The target was phosphomevalonate dehydratase from Archaea, possibly a single domain of it: MKAYRIYKAKTLSFIKGVITGSLMVSNEPISFYGDIDVNSGVVVNKRHDLYGRSLKDKVLLIPHSRGSTVGPYILYSLSKRGLAPKAILSCETDTLLAVGCIISDIWYVHDVPRDLLNKRYDGITVKLTADNGTVILEVHNLKGDIF

The starting binder was a nanobody of 126 residues: QVQLVESGGGLVQPGGSLRLSCAASGSNFSDNNMGWYRQAPGKQRELVAHITPRGRTYYADSVKGRFTISRDNAKNTVYLQMNSLKPEDTAVYYCNEEDFWSLFAALLGLEVSGSWGQGTQVTVSS

Predicted starting complex, target first:
């Protein structure tokens, strides 16, 4: 019986520290420009699997972003309003998303193992420890569920 | 109007240290992103280091581990501590208040336009 699982991912080399938060899992790409209402921080695309949910203070896990140059500005606007996630975890690397996160003071984590893209983990408390470009992600099983 | 005055440059031997200062006036300094840039002769100006209002920092790969950006909001001043200096660090150094699009361009390696002060010369030579 395991207390948690450990995953490894990558981040920017200057990101260092520890954050904890509630994991928010999406199996669908997100467009920060098209899917998010900047004034509320809520997913407003009715066809997205996160519809109606707030990004505020979440550890957001997505397969990748649907990139645009405007998306980074939306992240910045969310951050200035206190509505941004703590971190964005992506299975793929996206330079525009990474730059948006740097400017917006959001942790950007990439190369996240696709095994973690599972709705069973949605809402579970996670701990991220970043040092020297590596993130150790501890996923805690609050109910004792079997992976 | 915002005025930025860089100081602290000079001539130093390889391996030496310098501390640059950037004094700001006429602005709400504590709310602004601040950056240090450098420009060598014939080169584009490049972002060296950046600090957010909350103190989060970014460094170009070429200076990582050697340079430290910091700010003193009581004095409206940004500092760049430069250690283990190399001849390749020779340039005019500028500070700047960064808006979103300027910082976005800089982090993508694109040319950053704007109004720049005189800067402070740093020369690393034997």
């Amino acid at each position: 019986m395991k207390a948690y699982r450990i995953y490894k991912a990558k981040t920017l080399s200057f990101i260092k520290g520890v954050i904890t938060g509630s994991l928010m899992v999406s199996n669908e790409p997100i467009s920060f420009y098209g899917d998010i209402d900047v004034n509320s921080g809520v997913v407003v695309n009715k066809r997205h699997d996160l519809y109606g949910r707030s990004l505020k203070d979440k550890v957001l896990l997505i397969p990748h972003s649907r990139g645009s140059t405007v998306g980074p500005y939306i992240l910045y606007s969310l951050s200035k309003r206190g509505l941004a996630p703590k971190a964005i975890l992506s299975c793929e690397t996206d330079t525009l998303l990474a730059v948006g996160c740097i400017i917006s003071d959001i942790w950007y984590v990439h190369d996240v193992p696709r095994d973690l893209l599972n709705k069973r983990y949605d809402g579970i408390t996670v701990k991220l420890t970043a040092d020297n470009g590596t993130v150790i992600l501890e996923v805690h099983n609050l109910k004792g569920d079997i992976f | 109007q915002v005025q930025l005055v860089e100081s602290g440059g000079g001539l130093v031997q390889p391996g030496g240290s310098l501390r640059l200062s950037c004094a700001a006036s006429g602005s709400n300094f504590s709310d602004n992103n601040m950056g240090w840039y450098r420009q060598a002769p014939g080169k584009q100006r490049e972002l060296v280091a950046h600090i957010t209002p909350r103190g989060r920092t970014y460094y170009a790969d070429s200076v990582k581990g050697r340079f430290t950006i910091s700010r003193d909001n009581a004095k409206n001043t940004v500092y760049l501590q430069m250690n283990s200096l190399k001849p390749e660090d020779t340039a005019v150094y500028y500070c700047n208040e960064e808006d979103f699009w300027s910082l976005f361009a800089a982090l993508l390696g694109l040319e950053v336009s704007g109004s720049w002060g005189q800067g402070t010369q740093v020369t690393v030579s034997s």

The site combined a largely hydrophobic helical surface on the target, including Pro72, Tyr73, Tyr76, Leu96, Val99, Ile102 and Ile103, with loops carrying Phe14 and Asp105. The nanobody's CDR3 covered the helices with Phe100, Trp101, Leu103, Phe104, Leu107 and Leu108. From its CDR2, Arg54 and Arg56 formed salt bridges with target Asp105, and Tyr58 lay against target Phe14. Residues are numbered sequentially along each chain, without an antibody scheme. Every structure and binding effect described here was predicted by computation, not measured.

## Round 1: position 103

Mutating binder leucine 103 to isoleucine reduced predicted binding. This CDR3 leucine had rested against the target's Ile103, whereas the variant could not be placed with confidence. Isoleucine is equally hydrophobic but branches closer to the backbone, which may have been awkward here. The starting sequence remained the working design.

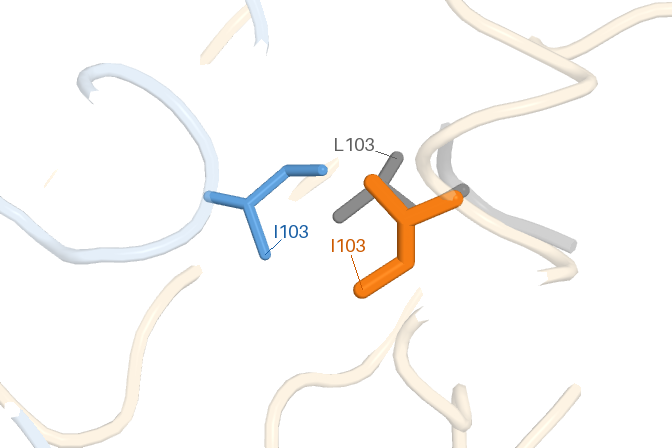
Binder leucine 103 to isoleucine beside target Ile103, with the old side chain gray, the new one orange and target residues blue. Each close-up shows one of several predicted models, with close polar atoms joined by dashes; the discussion ignores those that don't recur across predictions.

## Round 2: positions 104 and 108

Changing phenylalanine 104 to asparagine and leucine 108 to isoleucine was predicted to be damaging, and neither was kept. Phe104 had covered target Pro72, Val99 and Ile103, while Leu108 met Leu96 and Val99. The variant's placement was uncertain. A small polar amide seems a poor match for that surface, but the two effects could not be separated.

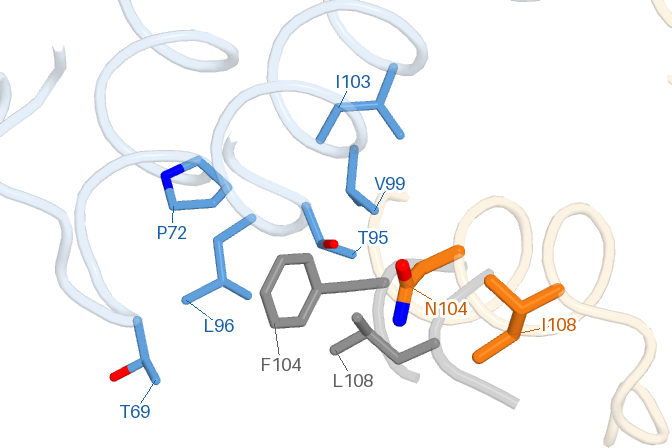
Phenylalanine 104 to asparagine and leucine 108 to isoleucine, with target Pro72, Leu96, Val99 and Ile103.

## Round 3: position 104

The mutation of phenylalanine 104 to histidine was predicted to diminish binding and was discarded. No reliable binding geometry emerged. Histidine retains a flat ring but is smaller and more polar, which suggests that the target's Pro72, Val99 and Ile103 needed more than aromatic character from their partner.

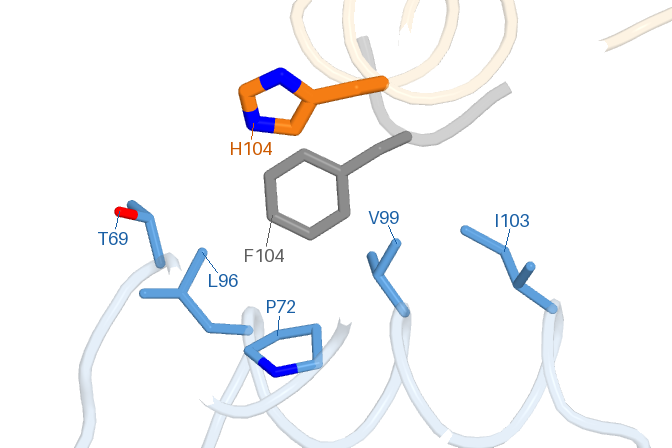
Phenylalanine 104 to histidine, overlaid on the earlier design's pose, near target Pro72, Val99 and Ile103.

## Round 4: positions 54 and 56

With arginine 54 to lysine and arginine 56 to methionine, predicted binding improved, and the pair entered the working design. Both CDR2 salt bridges to target Asp105 disappeared. Lys54 stayed against that aspartate and made a backbone hydrogen bond with it, while Met56 lay along Ile102, Asp105 and Ile106. Exposed salt bridges often contribute little because water competes for the charges, so the added nonpolar contact may have outweighed their loss. Neither mutation was tested alone.

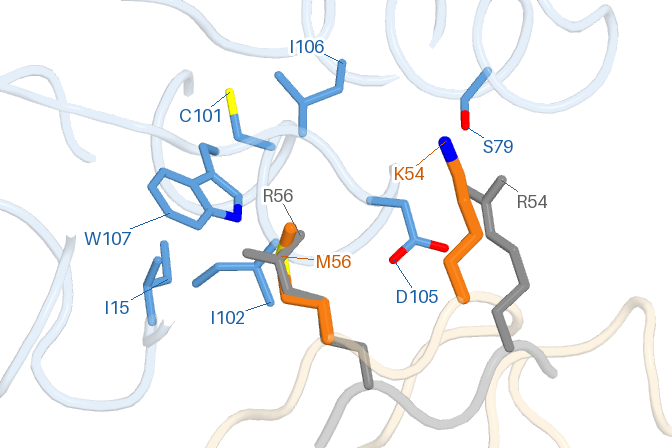
Arginine 56 to methionine and arginine 54 to lysine, with target Ile102, Asp105 and Ile106.

## Round 5: position 54

Changing lysine 54 to asparagine was predicted to be harmful, so lysine stayed. The contacts of the variant could not be modelled reliably. Even without a salt bridge, a long, positively charged side chain may have suited the surroundings of target Asp105 better than a short neutral one.

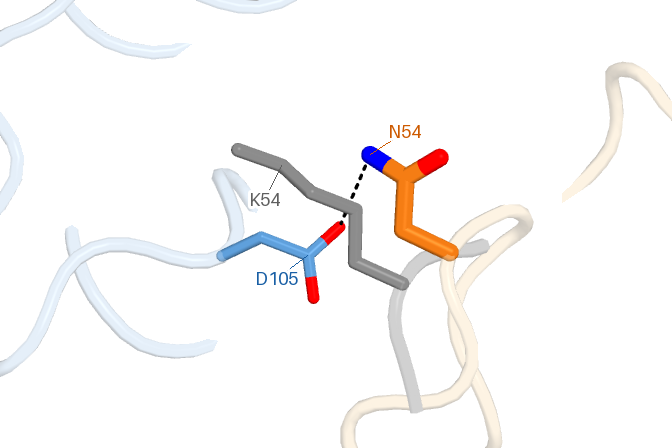
Lysine 54 to asparagine beside target Asp105.

## Round 6: positions 52 and 59

Predicted binding fell sharply when threonine 52 to tryptophan was combined with tyrosine 59 to methionine, and both were dropped. In CDR2, Thr52 had sat against target Asp105 and hydrogen-bonded to it, while Tyr59 had no consistent target contact. Crowding by the large indole is a plausible cause, although the variant's position was uncertain and Met59 may have contributed.

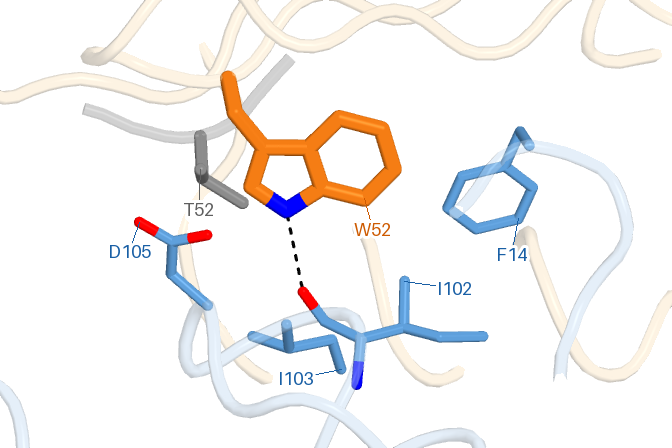
Threonine 52 to tryptophan among target Phe14, Ile102, Ile103 and Asp105.

## Round 7: positions 53 and 104

Together, proline 53 to serine and phenylalanine 104 to leucine were predicted to be very damaging, leaving the working design as it was. Pro53 had only grazed target Asp105, but Phe104 had spanned Thr69, Pro72, Val99 and Ile103. No trustworthy arrangement was found for the variant. Serine could have loosened CDR2, leucine could have covered less of the helical surface, or both.

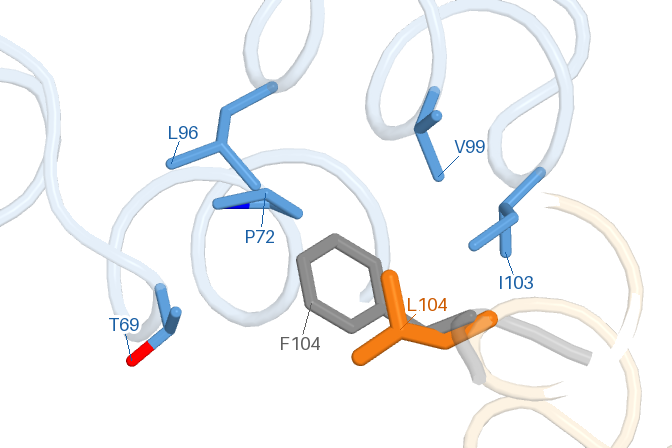
Phenylalanine 104 to leucine, with target Thr69, Pro72, Val99 and Ile103.

## Round 8: positions 107 and 108

Mutating leucine 107 to lysine and leucine 108 to methionine greatly reduced predicted binding, and the pair was set aside. Leu107 had nestled against target Val99, Ile102 and Ile103, with Leu108 on Leu96. The new complex was too uncertain to interpret. Burying a charge among aliphatic side chains is costly, making lysine the likelier cause, though this round did not isolate it.

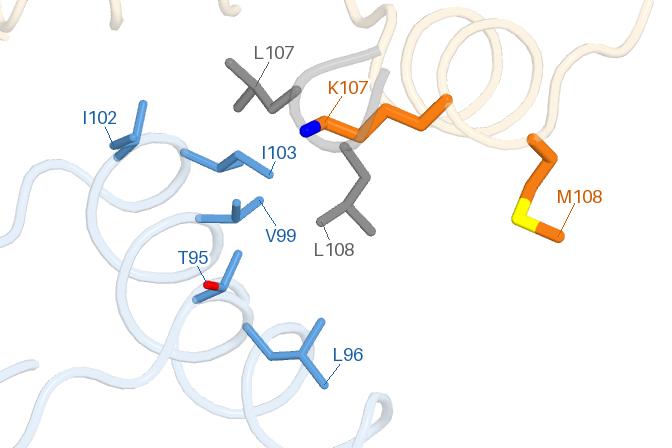
Leucine 107 to lysine and leucine 108 to methionine, overlaid on the earlier design's pose, near target Leu96, Val99, Ile102 and Ile103.

## Round 9: position 52

The single mutation of threonine 52 to glutamate was predicted to be very harmful and was not retained. Threonine had hydrogen-bonded to target Asp105, and glutamate would bring a longer, negatively charged side chain to that same carboxylate. Repulsion and crowding are both reasonable inferences, but the variant had no dependable placement to confirm either.

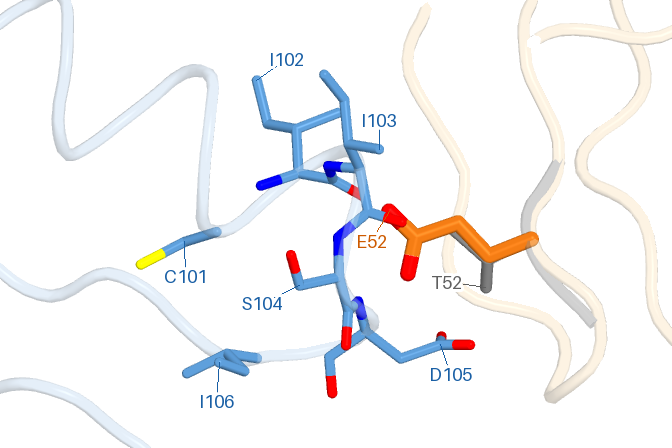
Threonine 52 to glutamate, overlaid on the earlier design's pose, near target Ile102, Ile103 and Asp105.

## Round 10: position 56

Changing methionine 56 to tyrosine was predicted to diminish binding, so methionine remained. Its flexible chain had followed target Ile102, Asp105 and Ile106. A rigid ring may have been less able to match that contour, although the model left the variant's contacts unresolved.

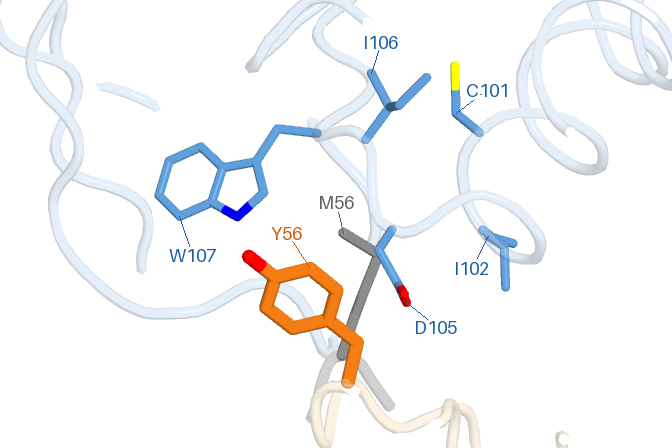
Methionine 56 to tyrosine, with target Ile102, Asp105 and Ile106.

## Round 11: position 103

Mutating leucine 103 to alanine was predicted to boost binding greatly, and it joined the working design. Alanine touched the target's Ile103 just as leucine had, so the contacts alone did not explain the gain. Taken with the isoleucine result, it suggests that a methyl group was enough here and that extra bulk hindered the seating of CDR3.

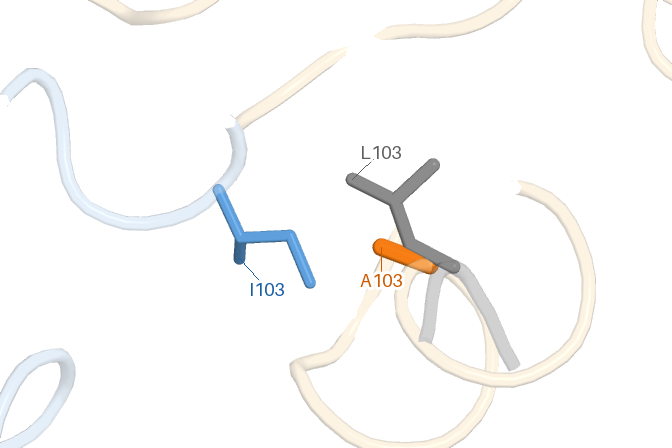
Binder leucine 103 to alanine beside target Ile103.

## Round 12: positions 31 and 52

The combination of aspartate 31 to glutamate and threonine 52 to alanine was predicted to be advantageous, and both were carried forward. In CDR1, Glu31 preserved the backbone hydrogen bond to target Lys80. Ala52 gave up threonine's hydrogen bond to Asp105 and only brushed Ile102, Ile103 and Asp105.

New contacts appeared elsewhere: binder Asn33 met target Ile103, Gly55 made a backbone hydrogen bond with Asp105, and Met56 reached Ile15. A smaller residue at 52 may have let the loops settle closer, consistent with the tryptophan and glutamate results, but Glu31 may share the credit.

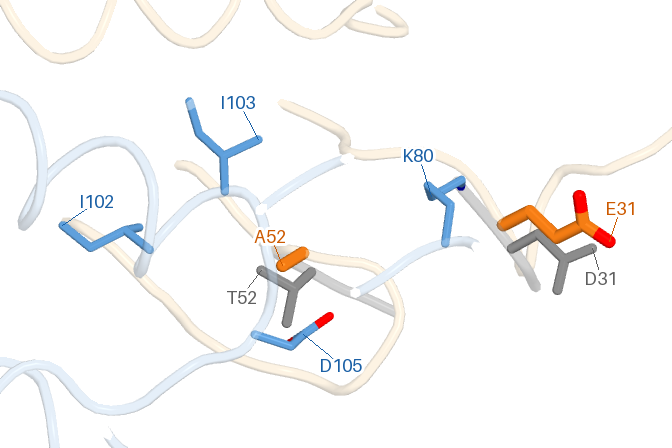
Threonine 52 to alanine and aspartate 31 to glutamate, with target Lys80, Ile102, Ile103 and Asp105.

## Round 13: positions 98 and 113

Glutamate 98 to leucine, paired with serine 113 to asparagine, left predicted binding essentially unchanged. Neither CDR3 position made sustained contact with the target before or after, which probably explains the indifference. The working design kept its original residues at both.

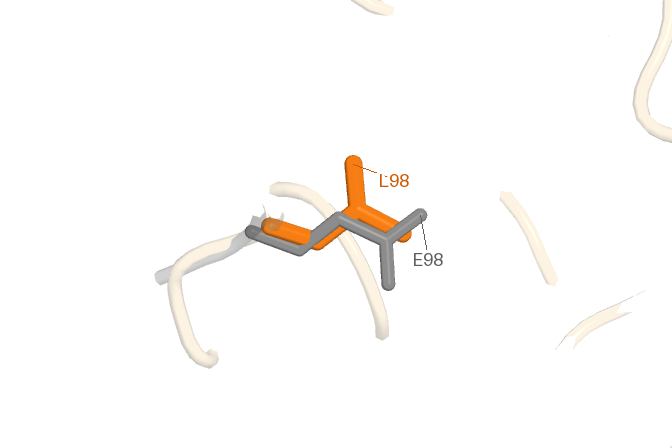
Glutamate 98 to leucine, with no target residue near enough to be drawn.

## Round 14: positions 103 and 104

Alanine 103 to glycine together with phenylalanine 104 to leucine reduced predicted binding, and neither was adopted. Gly103 scarcely reached the target's Ile103. Leu104 retained target Leu96 and Val99 but lost Pro72 and Ile103. Binder Leu108 also slipped off Leu96, while Ala52 gained contact with Asp105. Thinner coverage of the helices, perhaps with added flexibility from glycine, probably accounted for the pair's cost.

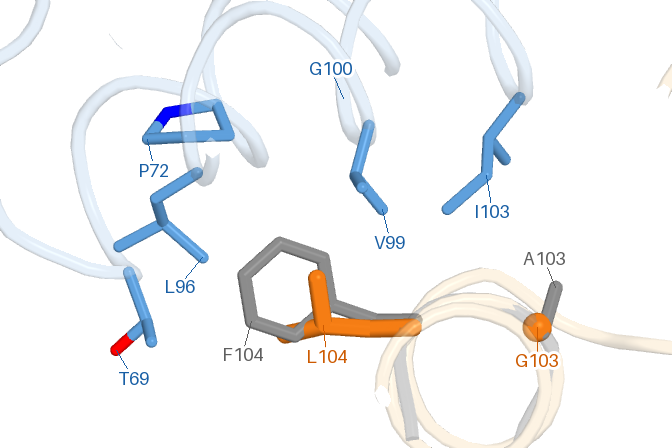
Phenylalanine 104 to leucine and alanine 103 to glycine, with target Pro72, Leu96, Val99 and Ile103.

## Round 15: position 98

On its own, glutamate 98 to leucine was predicted to be harmless, but it offered no gain and was not kept. Neither side chain engaged the target consistently, so exchanging a charge for a hydrophobic group appeared to matter little here.

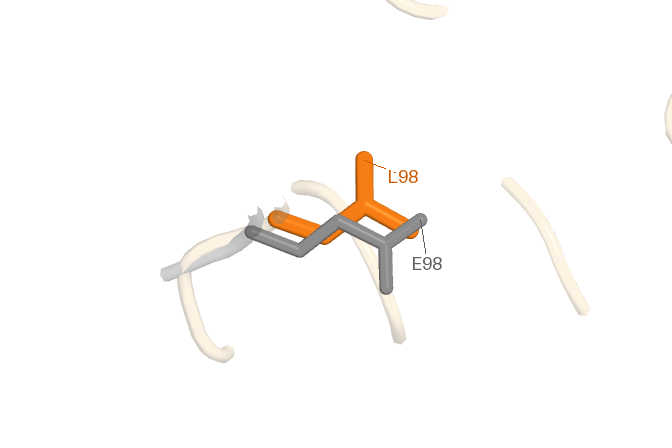
Glutamate 98 to leucine as a single mutation, with no target residue within drawing range.

The best design overall was the one from round 12: QVQLVESGGGLVQPGGSLRLSCAASGSNFSENNMGWYRQAPGKQRELVAHIAPKGMTYYADSVKGRFTISRDNAKNTVYLQMNSLKPEDTAVYYCNEEDFWSAFAALLGLEVSGSWGQGTQVTVSS

It differed from the start at Glu31, Ala52, Lys54, Met56 and Ala103. Its interface was modelled with confidence, and its predicted binding was greatly improved.

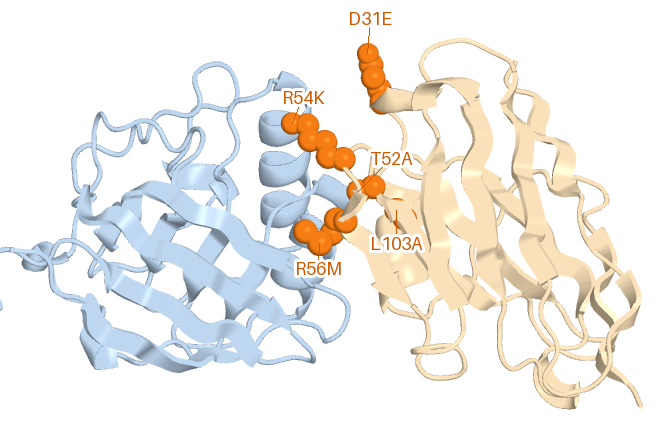
The whole final complex, with the target pale blue, the binder pale orange and side chains that differ from the start as orange spheres.

The predictions favored a binder that covered the target's helices with hydrophobic CDR3 side chains: Phe100 and Trp101 around Tyr73, Phe104 across Pro72, Leu96, Val99 and Ile103, and Leu107 and Leu108 around Val99. Phe100 and Trp101 were never varied, and the two leucines changed only in paired mutations, but every variant lacking Phe104 fared worse. At binder position 103, alanine was preferred to leucine or isoleucine.

Around target Asp105, the predictions favored backbone hydrogen bonds and nonpolar contact, with a small residue at binder position 52, lysine at 54 and a flexible methionine at 56 reaching Ile15, Ile102, Ile106 and Trp107. The original salt bridges appeared dispensable. Binder Tyr58, Tyr59 and Lys64 completed the interface at target Phe14. The changes to avoid, on this computed evidence, were an acidic or bulky residue at 52, asparagine at 54, tyrosine at 56, and polar or charged side chains facing the hydrophobic patch from 104 and probably 107.